# Editing a minibinder against a UspA domain

The surface our binder covers belongs to a UspA domain-containing protein from Chloroflexota. It is built mainly from helices rich in arginine, isoleucine and alanine, with strands and loops along one edge. The binder, a helical protein of 91 residues, lies across it. Every structure and outcome here is a computational prediction, with no assay behind it.

Target sequence: MRILGCLDGTNSEQIQQAIATLVNNHEAVIGLIYVIDSGPRDEIGRKRSQLLRPLRASGQQEERIEAAEIAAAQDIFYEGKRGLAGAETLQRQGRPELEIVNTAAAWNADLIVIGTRSFQHLAPAIGPKSVGHVARFVLDHAPCPVLLVRPTDHHGFPIVR

Starting binder: QNKEELFIRLYELLDVFLEEADEAEKKGDKEKVKKLDKLLVKLVKLMQGGGGNPEEIEEFVEMLVEFIFDTDPSPEMFDLIVEFIEIVESQ

Predicted structure:
């Protein structure tokens, strides 16, 4: 059984714990994917232009950002591999929603494990809008079953209208 | 609720961190460059994680405070750090 855990930089412990629970009495091949999203760098270039700066980030500044992104990915994988000895790391760059589903297909994943966007404190833990764009896209397009992971919270139940 | 404001502050920090690192490198201050690179790693993680979860934000605030005490940040960087902390604490 090949399980693909989707790390987003804030959910490494959550994904690791979910996968560890799943494989507790079973043999599995674990892969952890993290996608370096180019969105932050694109936004920086646009904001600098709006502030009437004539130049984009220097080549040296771009290299520093890239080095920071790679180091961040290494930290994220380190956290995600705790308790998952032998997990394969799958670093990608691009749009997370596309890279996840395409990697799942190419890697022959039997299961995708992905979190919600609960890292945004304005997003509700449950109900409408509790599942972010990346997770929604993966649910709609995945080539295999998807396990959606969210924080355990029994407060606010039963749900009422 | 103030997700947009948080991202604006993160972008401002990124810009000033890059400029501060350029200046520190020109002066040959390798220790300050190393500390700024460490902050950049955490900042990039927050930006790619949609602003981060509360635990990640608190860790970053602790790193920012430590940076202020361990180094001599520019007045602009100091002001932006304080503004970021105030935004985080107001939420």
């Amino acid at each position: 059984m090949r399980i693909l855990g989707c790390l987003d930089g804030t959910n490494s412990e959550q994904i690791q714990q979910a996968i560890a629970t799943l494989v507790n009495n079973h043999e599995a091949v674990i892969g952890l994917i993290y996608v370096i999203d180019s969105g932050p760098r694109d936004e920086i270039g646009r904001k600098r232009s709006q502030l009437l700066r004539p130049l984009r980030a220097s080549g040296q500044q771009e290299e520093r950002i890239e080095a920071a992104e790679i180091a961040a990915a290494q930290d994220i994988f380190y956290e995600g591999k705790r308790g998952l000895a032998g997990a394969e790391t799958l670093q990608r760059q691009g749009r997370p929603e596309l890279e996840i589903v395409n990697t799942a297909a190419a890697w022959n994943a039997d299961l995708i494990v992905i979190g919600t966007r609960s890292f945004q404190h304005l997003a509700p833990a449950i109900g409408p809008k509790s599942v972010g764009h990346v997770a929604r896209f993966v649910l709609d397009h995945a080539p295999c079953p998807v396990l959606l992971v969210r924080p355990t919270d029994h407060h606010g139940f039963p749900i009422v209208r | 609720q103030n997700k947009e404001e948080l991202f604006i502050r993160l972008y401002e920090l990124l810009d000033v961190f890059l400029e501060e690192a350029d200046e520190a490198e020109k002066k040959g201050d390798k220790e300050k460059v190393k500390k700024l690179d460490k902050l950049l790693v955490k900042l990039v993680k927050l930006m790619q994680g949609g602003g981060g979860n509360p635990e990640e934000i608190e860790e970053f605030v602790e790193m920012l405070v430590e940076f202020i005490f361990d180094t001599d940040p520019s007045p602009e960087m100091f002001d932006l750090i304080v503004e970021f902390i105030e935004i985080v604490e107001s939420q």

Each design is made from the best one so far, which we call the baseline, and is compared with it. Edits are always in the binder.

## Gly50Tyr

The binder bearing Gly50Tyr is predicted to engage the target more tightly than the baseline does. Glycine, in a binder loop, only grazes target Phe119 and Gln120, whereas tyrosine rests against target Pro40. Binder Phe7 also reaches Pro40, and binder Tyr11 picks up target Arg41 and Gly45. Aromatic rings sit well on proline, which plausibly explains the gain. This becomes our baseline.

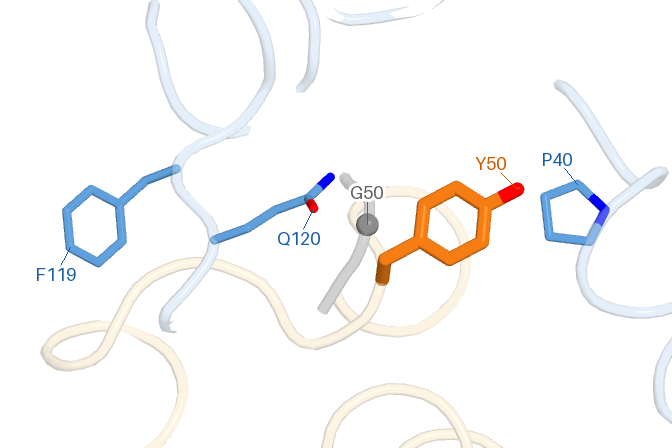
Gly50Tyr near target Pro40, Phe119 and Gln120, with the old residue gray, the new one orange and the target's residues blue. These views use one predicted model apiece and draw its polar contacts as dashes; some don't hold up in repeat predictions, and the text doesn't count them.

## Glu4Asp, Asp37Ala and Val44Leu

Together, Glu4Asp, Asp37Ala and Val44Leu are expected to lower affinity sharply. The shorter Asp4 loses the salt bridge to target Lys47, and Ala37 gives up the one to target Arg64. Leu44, in the second helix, adds target Ile65 to its neighbors Ala68 and Glu69, and the pose shifts. Lost charge pairs or crowding could be responsible, so we cannot single out an edit.

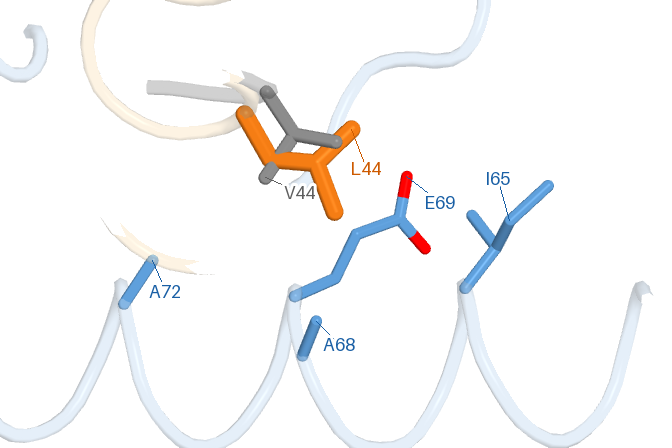
Val44Leu with target Ile65, Ala68, Glu69 and Ala72.

## Tyr11Phe

So here's the deal with Tyr11Phe: it is predicted to bind far worse. Tyrosine, in the first helix, lies along target Arg41, Ile44, Gly45 and Arg48. Phenylalanine sits instead against Lys47, Arg48 and Leu51. The pose shifts, breaking binder Glu4's salt bridge and pulling binder Phe7 off target Pro40 and Ile44. Only a hydroxyl is gone, so it seems to help position the helix, although we see no hydrogen bond that explains how.

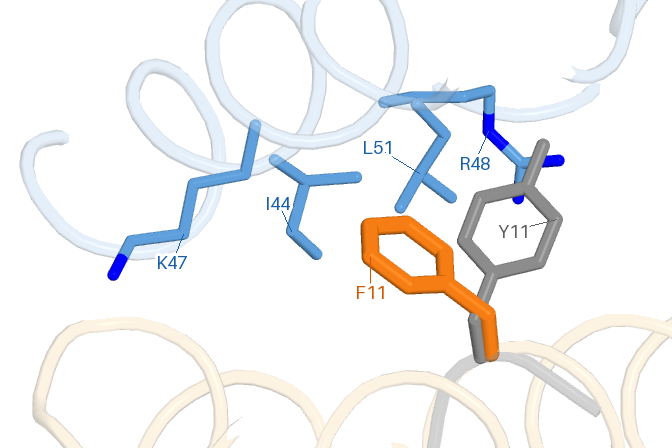
Tyr11Phe with target Ile44, Lys47, Arg48 and Leu51, the old binder laid onto the new pose.

## Glu12Asp, Leu18Glu and Gln48Phe

With Glu12Asp, Leu18Glu and Gln48Phe, the modelled binder engages the target far less tightly than the baseline. No reliable pose emerges, so we can only consider what is removed. Glu12 merely skims target Arg48, and Leu18 nestles against target Gln61, Arg64 and Ile65. Binder Gln48, in the second helix, hydrogen-bonds to target Tyr34 and the backbone of Val35 and Asp37. Phenylalanine cannot make those bonds, which makes it one suspect.

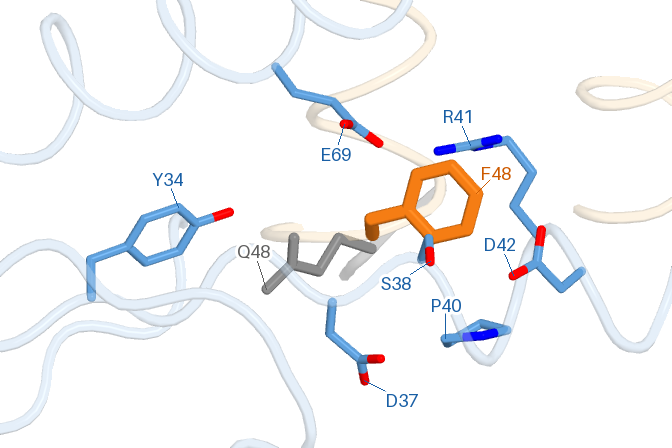
Gln48Phe near target Tyr34, Asp37 and Pro40, the variant laid onto the earlier design's pose.

## Met47Asp, Tyr50Leu and Glu56Asn

Combining Met47Asp, Tyr50Leu and Glu56Asn is expected to cost a great deal of affinity. Met47, in the second helix, leans on target Arg41, while aspartate finds no lasting partner. Leu50 leaves target Pro40 and just brushes Gln120, and Asn56 loses a faint touch on target Gly9 and Thr10. The pose shifts, again detaching binder Glu4 and Phe7. Lost packing around Pro40 and Arg41 is a plausible cause.

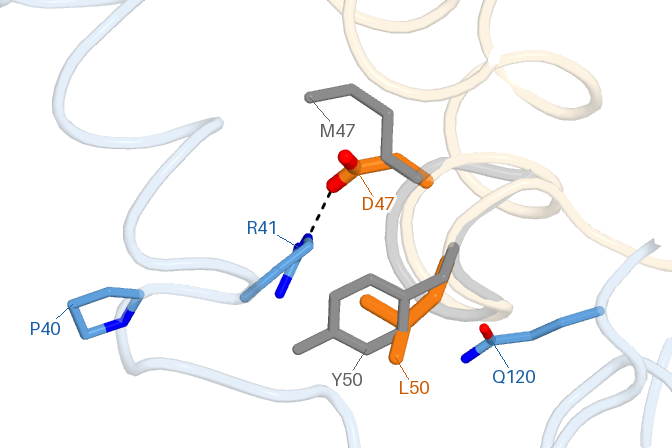
Met47Asp and Tyr50Leu with target Pro40, Arg41 and Gln120.

## Tyr11Phe, Leu18Ala and Gly49Ala

Here's the story with Tyr11Phe, Leu18Ala and Gly49Ala: this design is predicted to bind worse, and in a different pose. Phe11 again trades target Arg41 and Gly45 for Leu51. Ala18 keeps only target Arg64, and Ala49 loses glycine's slight contact with target Ser118. Since Tyr11Phe hurts on its own, it probably contributes here.

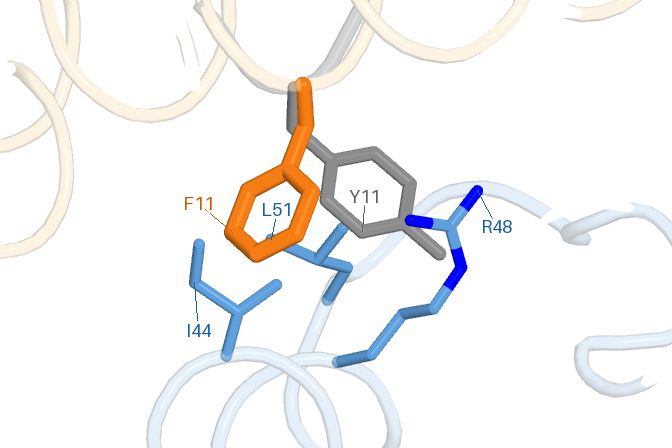
Tyr11Phe with target Ile44, Arg48 and Leu51, the old binder laid onto the new pose.

## Met47Arg

The binder bearing Met47Arg is predicted to engage the target less tightly than the baseline. Arginine forms a salt bridge with target Glu69, and a backbone hydrogen bond links it to target Gln120. But methionine's contact with target Arg41 disappears, the pose shifts, and binder Phe7 and Tyr11 lose packing. Position 47 seems to prefer an uncharged chain lying against Arg41.

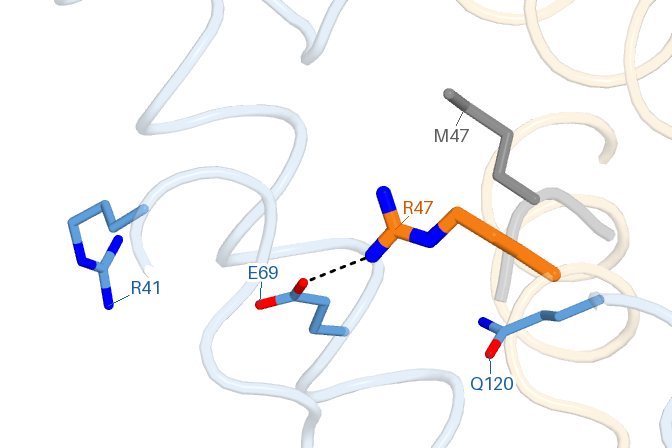
Met47Arg with target Arg41, Glu69 and Gln120.

## Lys45Tyr

Lys45Tyr is expected to lower affinity. Lysine, in the second helix, touches target Gly9 and Ile76. Tyrosine keeps Ile76, adds Ala72 and hydrogen-bonds to the Gly9 backbone. That looks attractive, but nearby, binder Gln48 loses its bond to the backbone of target Val35. The bulky ring may be disturbing its neighbor.

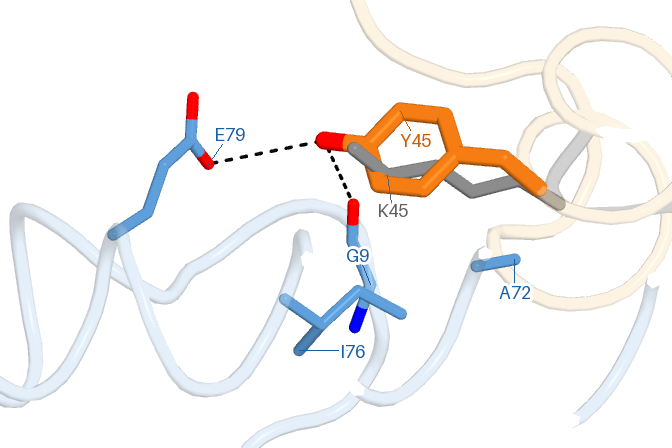
Lys45Tyr with target Gly9, Ala72, Ile76 and Glu79.

## Leu18Ala

As for Leu18Ala alone, it is predicted to bind about the same. Alanine, in the first helix, still meets target Gln61 and Ile65, though no longer Arg64. Binder Tyr11 and Leu14 lose some packing, while binder Ile8 and Arg9 gain contacts with target Gln50. Leucine's bulk appears dispensable, but with no gain, the baseline stands.

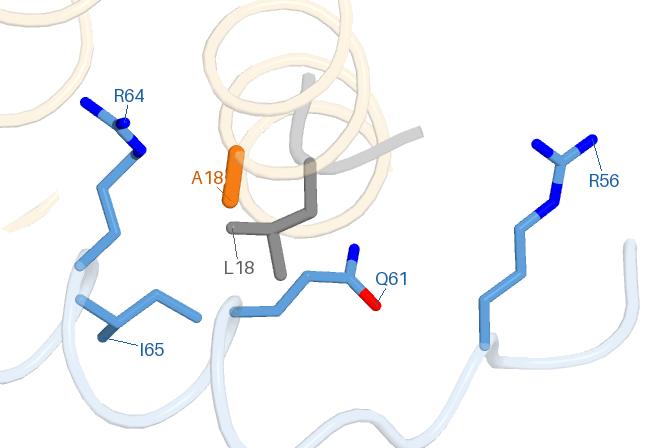
Leu18Ala with target Gln61, Arg64 and Ile65.

## Lys3Glu, Phe7Ile and Leu18Gln

With Lys3Glu, Phe7Ile and Leu18Gln, the modelled binder holds the target less tightly than the baseline. Lys3 has no stable partner, whereas Glu3 pairs with target Arg117 and touches Leu122. However, Ile7 keeps only target Ile44, where phenylalanine also covers Pro40, and Gln18 keeps target Gln61 and Ile65 but drops Arg64. The new salt bridge may not repay the lost packing.

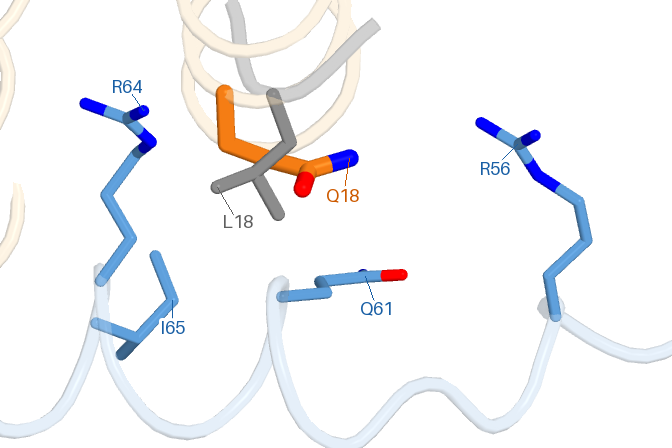
Leu18Gln with target Gln61, Arg64 and Ile65.

## Ile8Phe, Asp15Glu and Glu19Asp

Ile8Phe, Asp15Glu and Glu19Asp are together expected to raise affinity. All lie in the first helix. Phe8 settles onto target Ile44, which isoleucine hardly reaches. Asp15 pairs only with target Arg48, while the longer Glu15 bridges Arg48 and Arg53 and lies against Leu55. Asp19 turns a glancing contact with target Gln61 into a hydrogen bond. Farther off, binder Gly52 and Asn53 bond to the backbone of target His121 and Thr10, respectively. We cannot divide the credit, and all three edits enter the new baseline.

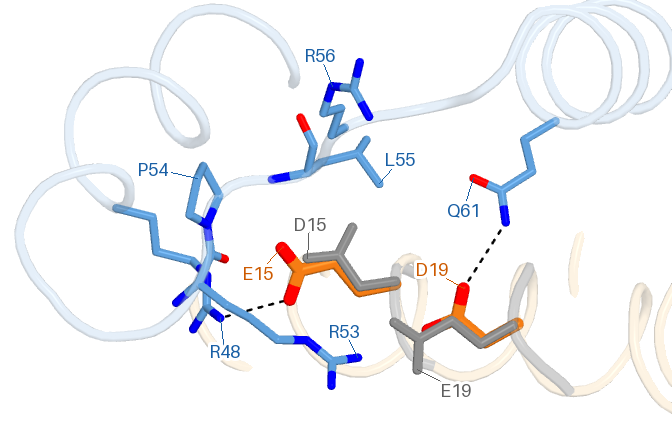
Asp15Glu and Glu19Asp with target Arg48, Arg53, Leu55 and Gln61.

## Phe8Leu, Asp22Glu and Gln48Arg

Here's the deal with Phe8Leu, Asp22Glu and Gln48Arg: the design is predicted to bind far worse. Leu8 lets go of target Ile44, while Glu22 preserves the hydrogen bond to target Gln61. Binder Arg48 keeps the bond to target Tyr34 and gains a salt bridge with target Asp37, but forfeits glutamine's bonds to the target backbone. The losses at positions 8 and 48 could both matter.

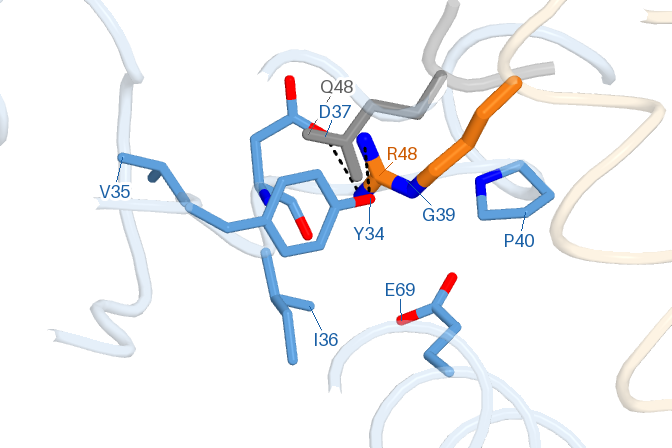
Gln48Arg with target Tyr34, Val35, Ile36 and Asp37.

## Gln48Ile

The binder bearing Gln48Ile is predicted to engage the target less tightly than the baseline. The hydrogen bonds to target Tyr34, Val35 and Asp37 vanish, leaving only light touches on residues such as Gly9, Tyr34 and Pro40. With this edit isolated, we can infer that the site wants glutamine's amide, which can both donate and accept hydrogen bonds.

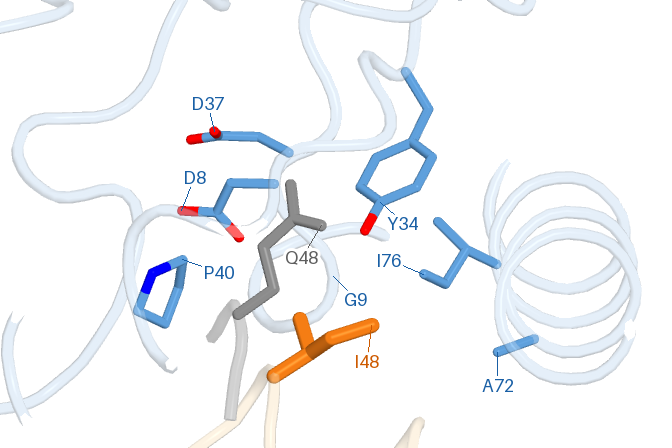
Gln48Ile with target Gly9, Tyr34, Asp37 and Pro40.

## Lys3Arg

Lys3Arg is expected to leave affinity essentially intact. In this baseline, Lys3 touches target Leu122 and sits near the like charge of target Arg117. Arginine does the same and adds a hydrogen bond to target Gln120. That bond, near the tip of the first helix, apparently buys little, and we keep lysine.

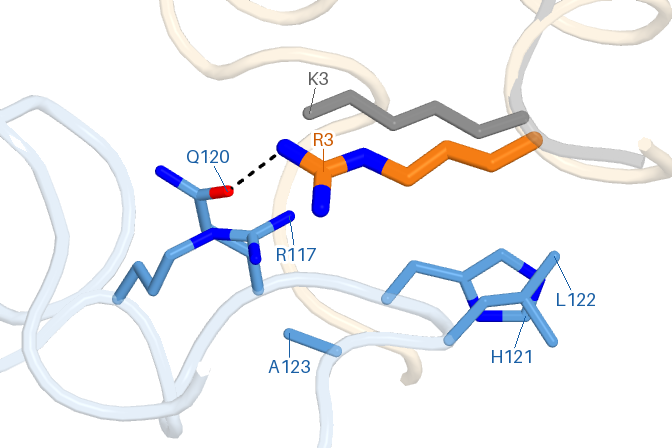
Lys3Arg with target Arg117, Gln120 and Leu122.

## Leu14Gln

The news on Leu14Gln is that it is predicted to bind worse. Leucine, in the first helix, presses against target Arg41, while glutamine only grazes Arg41 and Ile65. Binder Tyr11 and Glu12 also lose their hold on target Arg48, and binder Gln48 its bond to target Tyr34. A nonpolar side chain here probably steadies the surrounding interface.

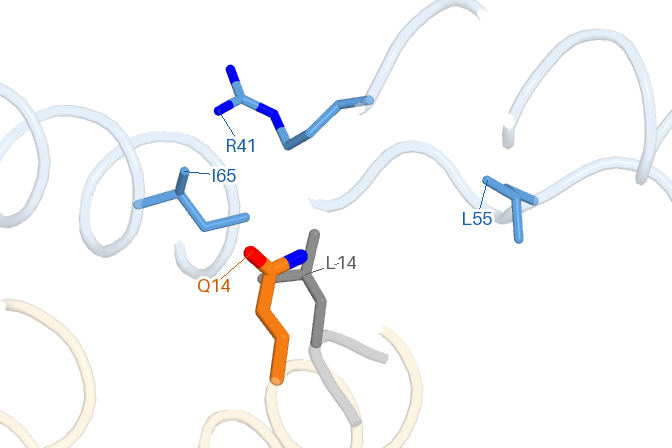
Leu14Gln with target Arg41, Leu55 and Ile65.

## Lys3Arg, Leu18Ala and Gly52Glu

With Lys3Arg, Leu18Ala and Gly52Glu, the modelled binder engages the target about as tightly as the baseline, which stays. Arg3 has no consistent contact, and Ala18 keeps only target Ile65. Glu52, in the loop, loses glycine's backbone bond to target His121. Contacts gained by binder Glu4 and Phe7 may compensate, or these positions may simply be forgiving.

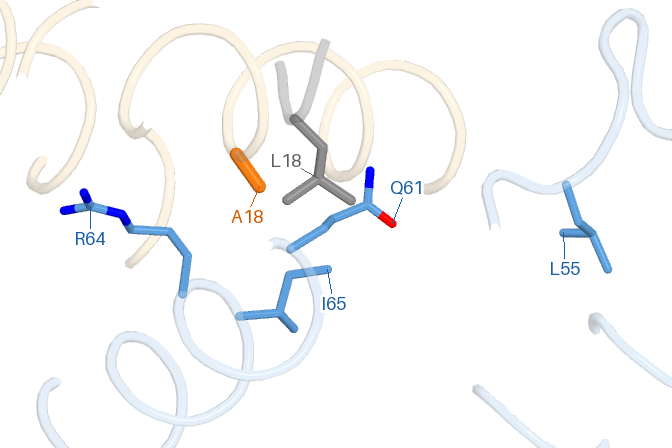
Leu18Ala with target Leu55, Gln61, Arg64 and Ile65.

## Asp22Gln, Gln48Arg and Gly52Asn

Asp22Gln, Gln48Arg and Gly52Asn are together expected to lower affinity, so the baseline holds. Gln22 still bonds to target Gln61, and Asn52 rests against target His121 without the backbone bond. Binder Arg48 bonds to target Tyr34 and the Val35 backbone, but swaps the backbone bond to target Asp37 for a salt bridge. Binder Phe8 also leaves target Ile44. Again, arginine seems an imperfect substitute for glutamine, though it is not tested alone.

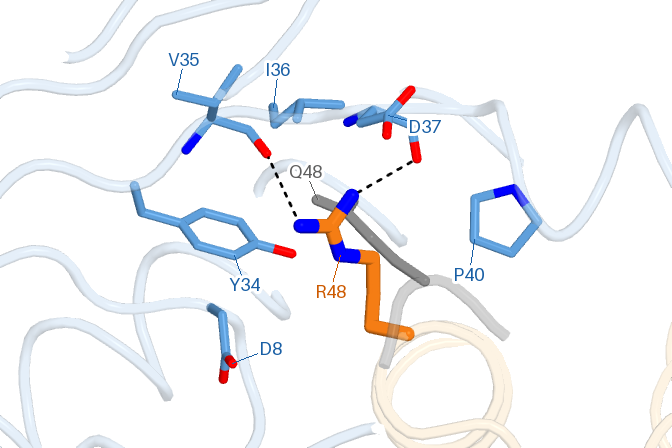
Gln48Arg with target Tyr34, Val35, Ile36 and Asp37.

## What this target wants

The best design carries Ile8Phe, Asp15Glu, Glu19Asp and Gly50Tyr. It is predicted to bind far better than the starting binder, with a confidently modelled interface.

Final binder: QNKEELFFRLYELLEVFLDEADEAEKKGDKEKVKKLDKLLVKLVKLMQGYGGNPEEIEEFVEMLVEFIFDTDPSPEMFDLIVEFIEIVESQ

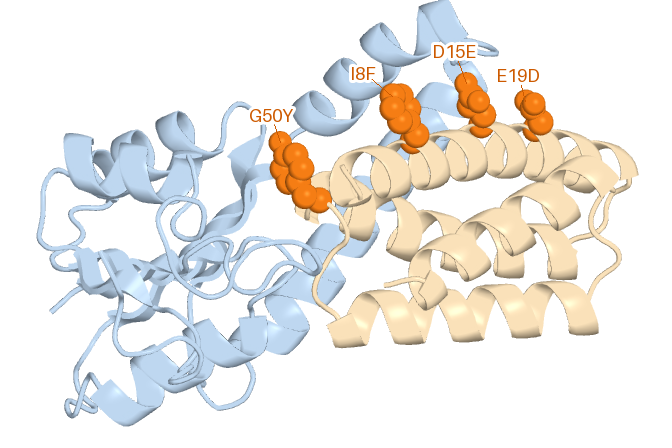
The final complex, with the target pale blue, the binder pale orange and the side chains that differ from the start as orange spheres.

The predictions favor aromatic binder residues at 7, 8, 11 and 50, covering the target from Pro40 to Arg48, with tyrosine specifically at 11. They favor nonpolar Leu14 and Met47 against target Arg41, and glutamine at 48 to bond with target Tyr34 and the nearby backbone. Lys45 fares better than tyrosine, and small Val41 and Val44 cover the target around Ala68.

Around this core, the favored design pairs acidic binder residues at 4, 12, 15, 25 and 37 with target Lys47, Arg48, Arg53 and Arg64, while Asp19 and Asp22 bond to target Gln61. None of these is tested alone. Binder position 3 tolerates arginine, and position 18 alanine.

The predictions argue against removing the Tyr11 hydroxyl, making position 14 polar, charging position 47 or replacing Gln48. They also caution against trading established packing or backbone hydrogen bonds for a new salt bridge.